The starting design is a helical minibinder of 70 residues that lays its second and third helices against a bacterial Mth938-like domain-containing protein, at a site formed mostly by loops.

Target sequence: MERSPRIESVSWGRMEVEGLPAGKDFKLYPGGGREWDWNETGTRHDPGIQPADVQELLDRGATTVVLSKGMEGRLRVDPATLELLRQRDVTVHEAETTEAVRIYNELANNEPADAEPANAAPANSGSGGPRAAKPERVGGLFHSTC

Starting binder sequence: SYIYRQLRRIRRALRAGVTFEEMFDYHEEYDRLRHAAKATGEETEEIVALIDELNRMFAELYEYFKRLRQ

Here is the predicted structure of the unmutated complex.
């Protein structure tokens, strides 16, 4: 499994992401990312980030998602999106974009550097010994303007 | 073209001076026009140059207003 790309910089209207052209808005997930075009799903600031916006992150294996709310916190998150993520047992971080970038990079830095088999050995019931921490698979939606 | 004319109108408004809230309203309109240009393939040299200029103008305005709040 490939790692989620790092965000190298953020300023108004511009994000630099590892291995991707610079852009304004991004979907990032395990193994890659792309420009986030709000017209694909009809997203607006209110009611905000829709279930359809996060589905690709889930499909790519994210178990934690970071939802940036814009540089001034004006982008909402539709309650339906939060309910979907809760139902899928996905950890959610919401923050304005600068903080969201910080949170995302910390999570992405904790992902394993090499691929782990997708079907790890079955859990050993009753056996002793520490369990390896399951690596977090982080995705995020980033909006670098208002 | 329509997109070019609207981008120039936004540039004029920003040059004339805007409040912090007006800046956000213009940026939302600008963003829709920028995406429309990309989606329709209307990214002529003139439109690309104007988009680059507007990106800089909005970034400078945002930094100006941010400093006023410090």
């Amino acid at each position: 499994m490939e790692r989620s790309p790092r965000i190298e910089s953020v300023s108004w209207g511009r994000m630099e992401v590892e291995g991707l052209p610079a852009g304004k808005d991004f979907k990032l997930y395990p193994g890659g990312g792309r420009e986030w075009d709000w017209n694909e799903t009809g997203t607006r600031h209110d009611p905000g980030i829709q279930p359809a916006d996060v589905q690709e992150l889930l499909d790519r294996g994210a178990t934690t998602v970071v939802l940036s709310k814009g540089m001034e916190g004006r982008l909402r998150v539709d309650p339906a999106t939060l309910e979907l993520l809760r139902q899928r047992d996905v950890t959610v971080h919401e923050a304005e974009t600068t903080e969201a970038v910080r949170i995302y990079n910390e999570l992405a830095n904790n992902e394993p550097a090499d691929a782990e088999p997708a079907n790890a050995a079955p859990a050993n019931s009753g056996s002793g010994g520490p369990r390896a921490a399951k690596p977090e698979r982080v995705g995020g939606l980033f909006h670098s303007t208002c | 073209s329509y997109i070019y004319r609207q981008l120039r109108r936004i540039r004029r408004a920003l040059r004339a001076g805007v409040t912090f809230e007006e800046m956000f309203d213009y940026h939302e309109e600008y963003d829709r026009l920028r995406h429309a240009a990309k989606a329709t393939g209307e990214e002529t040299e003139e439109i690309v140059a104007l988009i680059d200029e507007l990106n800089r103008m909005f970034a400078e305005l945002y930094e100006y207003f941010k400093r006023l709040r410090q």

All structures and effects on binding described here are computed predictions, with no laboratory measurement behind them. Target residues are marked as such, and all others are the binder's.

Met23, Phe24, His27, Ala59 and Tyr62 gather around target Trp12. Salt bridges join Glu21 to target Arg74, Asp31 to target Lys24, Lys38 to target Glu35, and Arg69 to target Glu72. Each trial alters the template, meaning the best design so far.

Trial 1 puts histidine in place of Phe58 and arginine in place of Tyr62. Predicted binding trails far behind the template's. Phe58 only grazes target Trp12, but Tyr62 covers target Trp12 and Met71 and hydrogen-bonds to target Glu72. Polar replacements may suit this partly hydrophobic patch poorly, though the variant has no reliable pose to inspect.

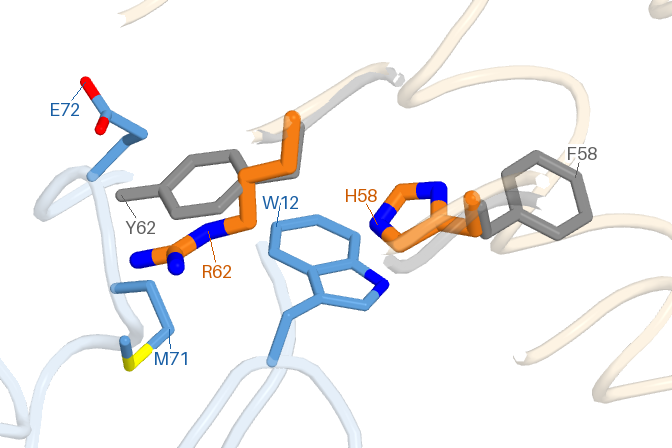
Positions 58 and 62 change to histidine and arginine beside target Trp12, Met71 and Glu72, with old side chains gray, new ones orange and target residues blue. Dashes in these pictures mark polar contacts in a single prediction; only those that persist from model to model count as bonds in the text.

Trial 2 puts alanine in place of Phe24, tyrosine in place of His35 and arginine in place of Tyr62. Modelled binding greatly underperforms the template. Phe24 spans target Trp12, Glu72, Arg74 and Cys146, which a methyl group probably cannot do, but the variant's placement is uncertain and the three effects are inseparable.

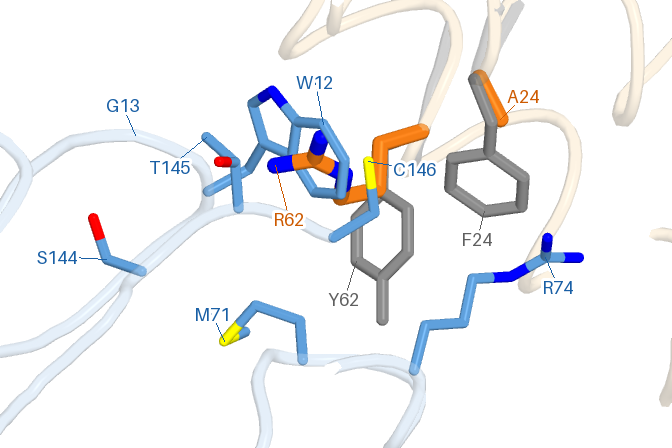
The new Ala24 and Arg62 appear with target Trp12, Met71, Arg74 and Cys146.

Trial 3, with tryptophan in place of Met23 and glutamine in place of Asp31, is predicted to bind much more poorly. No dependable pose emerges. An indole may crowd target Trp12 where methionine fits, and neutral glutamine cannot keep the salt bridge to target Lys24.

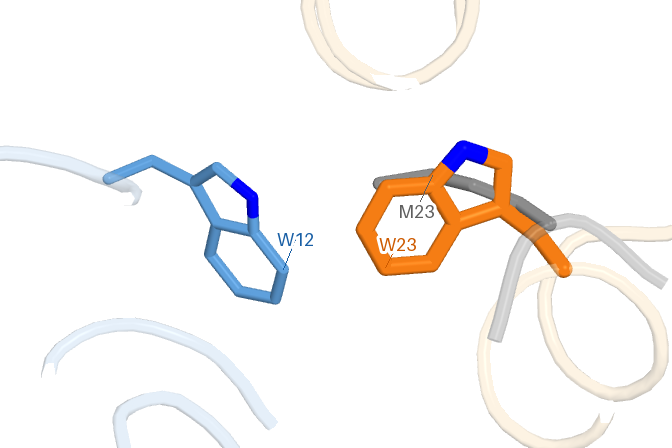
Tryptophan replaces Met23 beside target Trp12.

Trial 4 has leucine in place of Met23 and tyrosine in place of Glu28. Computed binding falls far short of the template's, with no settled placement. Branched leucine may fit target Trp12 less well, or tyrosine may be too bulky where Glu28 brushes target His45.

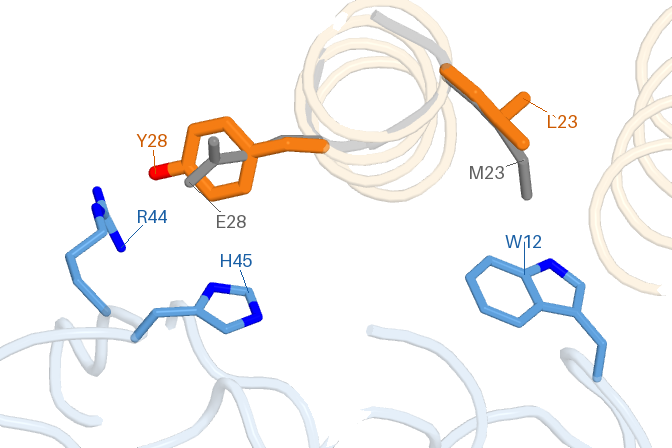
The new Leu23 and Tyr28 appear with target Trp12, Arg44 and His45.

Trial 5 puts arginine in place of His35, aspartate in place of Thr44 and tyrosine in place of Arg69. Predicted binding badly underperforms the template, and the pose is unresolved. His35 skims the target and Thr44, in a loop, makes no lasting contact, so losing the Arg69 bridge to target Glu72 is a plausible cause.

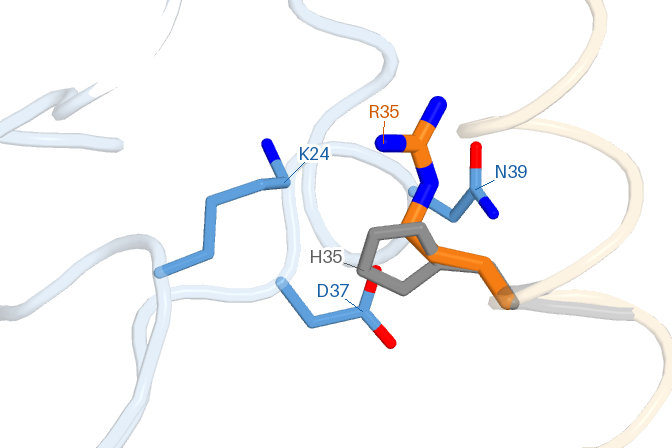
Arginine replaces His35 near target Lys24, Asp37 and Asn39.

In trial 6, modelling alanine in place of Phe24 and threonine in place of Asp31 suggests much poorer binding. The variant cannot be placed with confidence, perhaps because it gives up both broad hydrophobic packing and the charge facing target Lys24.

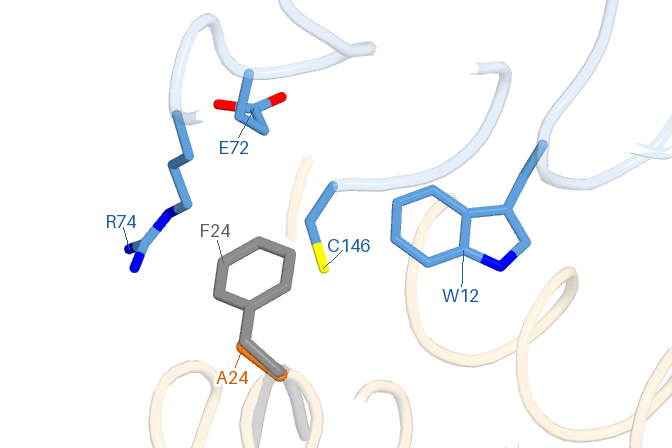
Alanine replaces Phe24 among target Trp12, Glu72, Arg74 and Cys146.

Trial 7 puts arginine in place of His35 alone. Predicted binding surpasses the template's. Histidine scarcely reaches target Asp37 and Asn39, whereas the longer arginine lies against target Trp38 and Asn39, so reach appears to matter. Arg35 joins the template, and the loss in trial 5 probably stems from its companions.

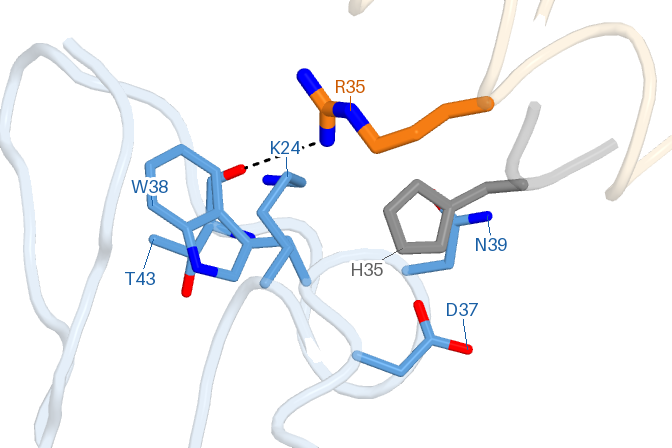
Arginine replaces His35 beside target Asp37, Trp38 and Asn39.

Trial 8 has threonine in place of Asp31, aspartate in place of Phe58 and tyrosine in place of Arg69. Computed binding underperforms the template by a wide margin. Neither Thr31 nor Tyr69 holds a contact, so the bridge to target Glu72 is gone. Asp58 meets target Trp12, probably a poor neighbour for a carboxylate.

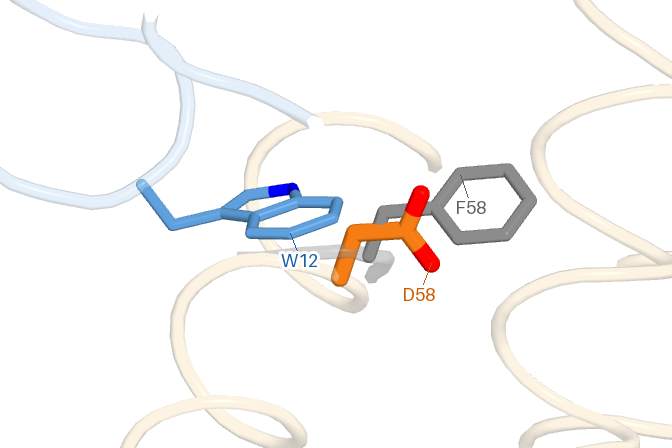
Aspartate replaces Phe58 beside target Trp12.

Trial 9, with aspartate in place of Glu28, isoleucine in place of Tyr62 and tyrosine in place of Arg69, is expected to bind far more weakly. Its pose is uncertain. The substitutions remove both a hydrogen bond and a salt bridge to target Glu72, which together may be costly.

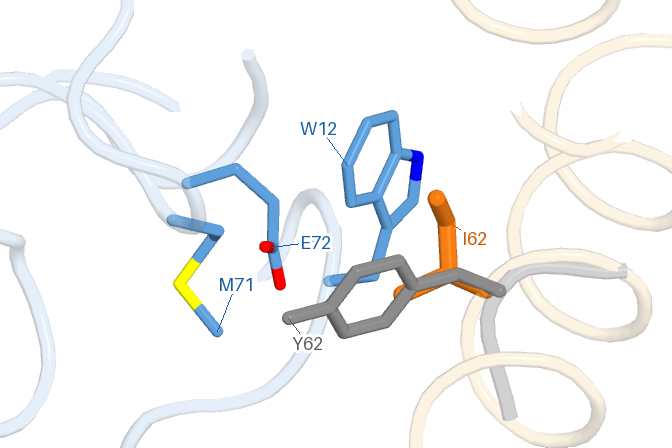
Isoleucine replaces Tyr62 near target Trp12, Met71 and Glu72.

Trial 10 puts asparagine in place of His27 and isoleucine in place of Glu28. Modelled binding far surpasses the template's. Asn27 keeps target Trp12 and Cys146 but releases target Thr145, which now hydrogen-bonds to Asp31. Ile28 rests on target His45, which glutamate only brushes, and Arg34 settles against target Lys24. A closer fit seems responsible, though neither substitution can be credited alone. Both are carried forward.

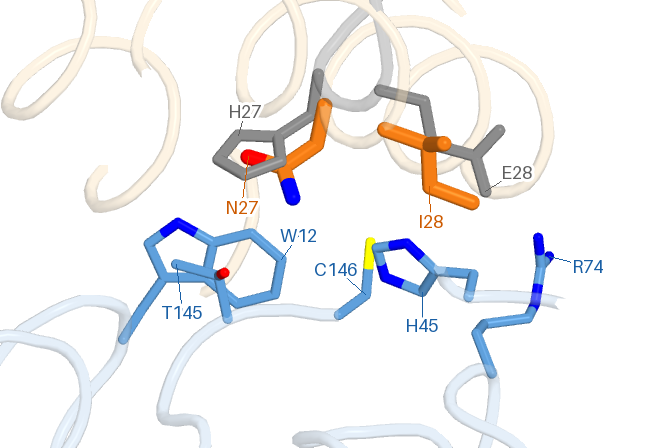
The new Asn27 and Ile28 appear with target Trp12, His45, Thr145 and Cys146.

Trial 11 has tryptophan in place of Ile28 and asparagine in place of Phe58. Predicted binding greatly underperforms the template. Trp28 hydrogen-bonds to target His45 and reaches target Arg74 and Cys146, yet Asp31 loses target Thr145, and Asn58 hardly touches target Trp12, against which the template's Phe58 now sits. The added contacts apparently cannot offset those lost.

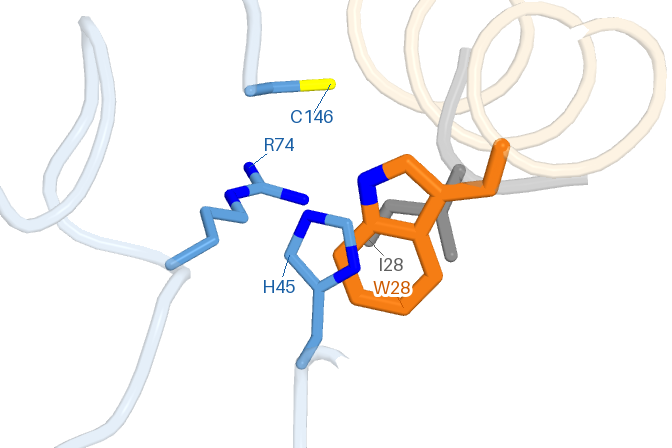
Tryptophan replaces Ile28 beside target His45, Arg74 and Cys146.

In trial 12, modelling valine in place of Tyr62 suggests essentially unchanged binding. Valine still touches target Trp12 and Glu72 but gives up target Met71 and the hydrogen bond. Phe20, Met23 and Phe24 shed contacts, while Asn55 reaches target Trp12 and Arg34 bonds to the backbone of target Gly13, perhaps in compensation. The template keeps tyrosine.

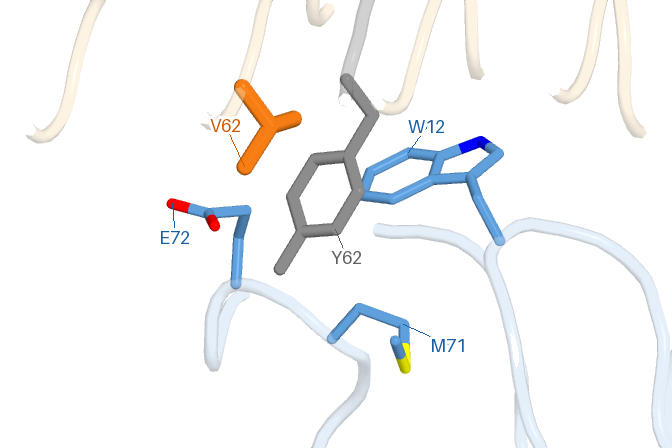
Valine replaces Tyr62 near target Trp12, Met71 and Glu72.

Trial 13 puts arginine in place of Glu21, glutamate in place of Asp31 and isoleucine in place of Lys38. Computed binding lags far behind the template's, with no trustworthy pose. Charge is a likely reason, since Arg21 would face target Arg74 and isoleucine cannot keep lysine's bridges to target Glu35 and Asp37.

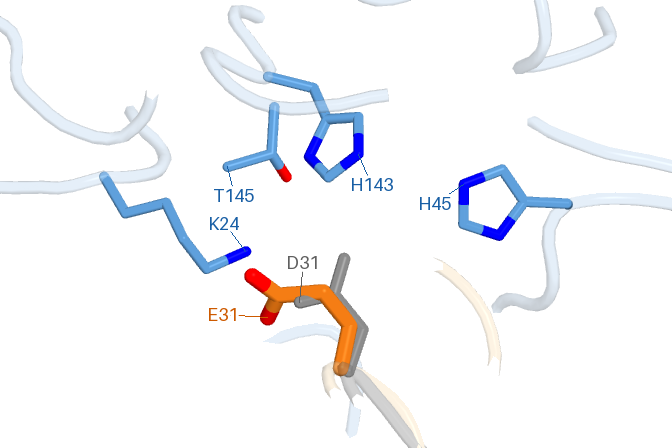
Glutamate replaces Asp31 near target Lys24 and Thr145.

Trial 14 has tryptophan in place of Arg35. Modelled binding severely underperforms the template. Arginine lies on target Trp38 and makes a backbone hydrogen bond with target Asn39, while tryptophan merely skims both. A rigid ring seems unable to follow the surface as the flexible chain does.

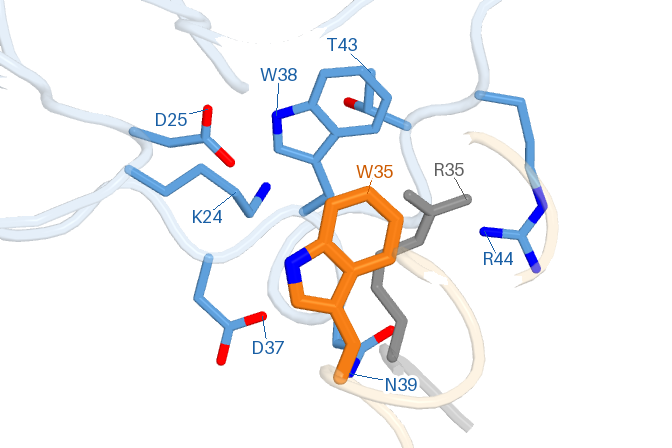
Tryptophan replaces Arg35 near target Lys24, Asp37, Trp38 and Asn39.

Trial 15, with glutamine in place of Glu21, leucine in place of Phe24 and aspartate in place of Arg32, is predicted to bind better. Gln21 trades the salt bridge to target Arg74 for a hydrogen bond, Leu24 keeps all of phenylalanine's partners, and Ile28 gains target Arg74. Asp32 turns a glancing encounter with target Arg44 into a salt bridge, a plausible but unisolated source of the gain. All three enter the template.

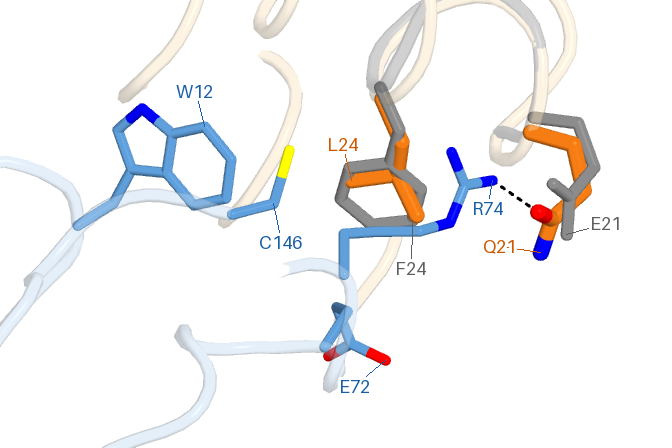
The new Gln21 and Leu24 appear with target Trp12, Glu72, Arg74 and Cys146.

Trial 16 puts arginine in place of Asp25. Predicted binding resembles the template's. Bridges to target Arg74 and Lys24 disappear, but Arg35 pairs with the target's own Asp25 and Asn55 hydrogen-bonds to target Lys24, possibly restoring the balance. The template stands.

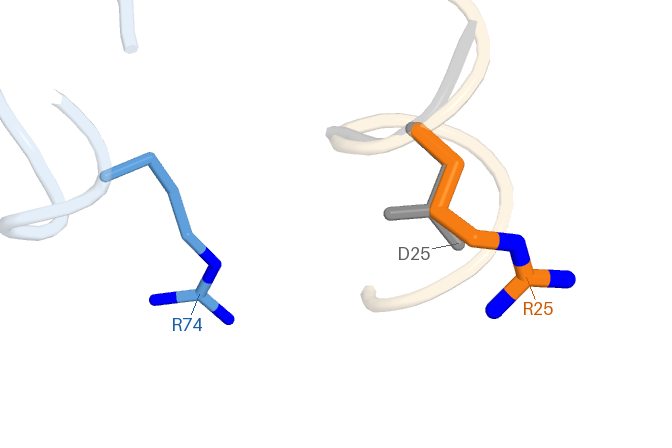
Arginine replaces binder Asp25 near target Arg74.

Trial 17 has glutamate in place of Asp31 and arginine in place of Ala49. Computed binding parallels the template, and neither is kept. Glu31 preserves the bonds to target Lys24 and Thr145, while position 49 stays disengaged. This suggests that the loss in trial 13 arises at position 21, position 38 or both.

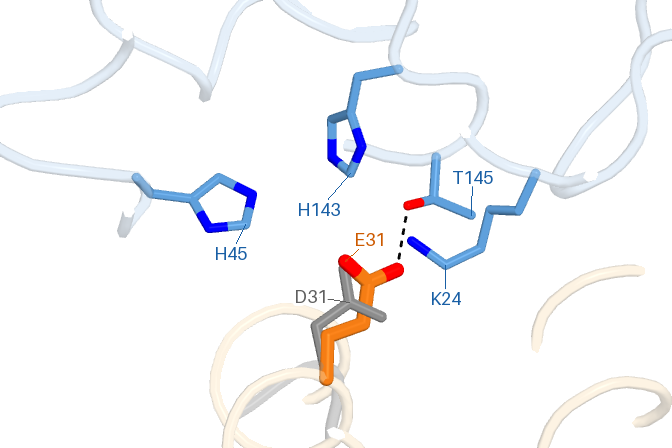
Glutamate replaces Asp31 beside target Lys24, His45, His143 and Thr145.

In trial 18, modelling serine in place of Asp32 and threonine in place of Ala59 suggests little change in binding, and neither is adopted. Thr59 grazes target Trp12 as alanine does. The bridge to target Arg44, the bond to target Thr145 and Met23's packing all lapse, and the contacts do not clearly explain this tolerance.

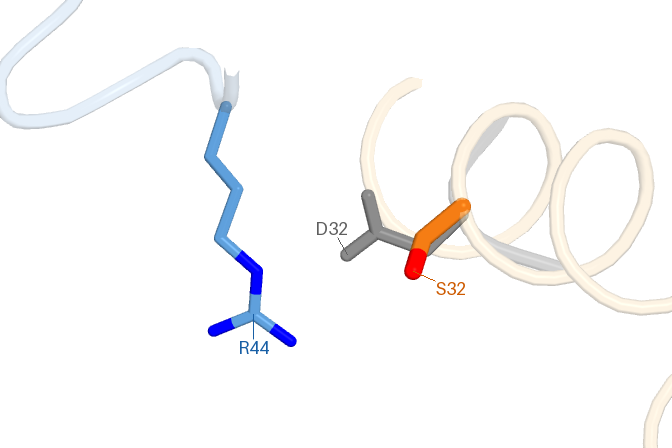
Serine replaces Asp32 near target Arg44.

The best design is that of trial 15, which carries Gln21, Leu24, Asn27, Ile28, Asp32 and Arg35. Its interface is modelled with confidence, and it is predicted to bind far better than the start.

Final binder sequence: SYIYRQLRRIRRALRAGVTFQEMLDYNIEYDDLRRAAKATGEETEEIVALIDELNRMFAELYEYFKRLRQ

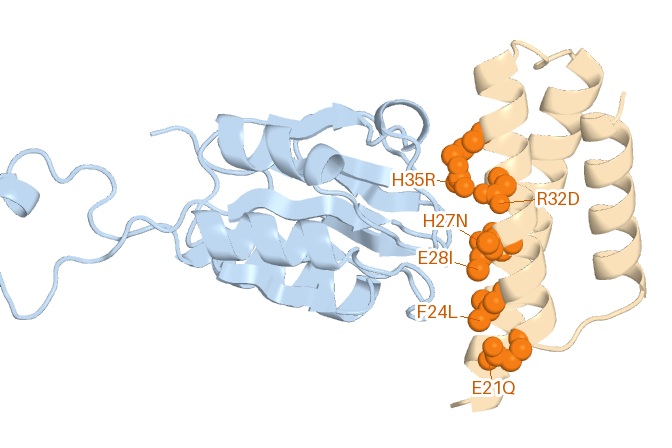
The final complex shows the target in pale blue and the binder in pale orange, with side chains that differ from the start as orange spheres.

The predictions favor a largely hydrophobic collar around target Trp12, formed by Met23, leucine or phenylalanine at 24, Phe58 and Tyr62, where valine is tolerated. Beside it they favor Asn27 paired with Ile28, the latter against target His45, and a long, flexible arginine at 35 reaching target Trp38 and Asn39. At the rim they prefer an acid at 31 for target Lys24, Lys38 for target Glu35 and Asp37, Arg69 for target Glu72, and a hydrogen-bond acceptor at 21 for target Arg74. The bridges from positions 25 and 32 appear dispensable.

The clearest thing to avoid is tryptophan at 35. On the weaker evidence of combined substitutions, the predictions also disfavor replacing Met23, alanine at 24, large aromatics at 28, polar residues at 58, a positive charge at 21, and removing the charges at 31, 38 and 69.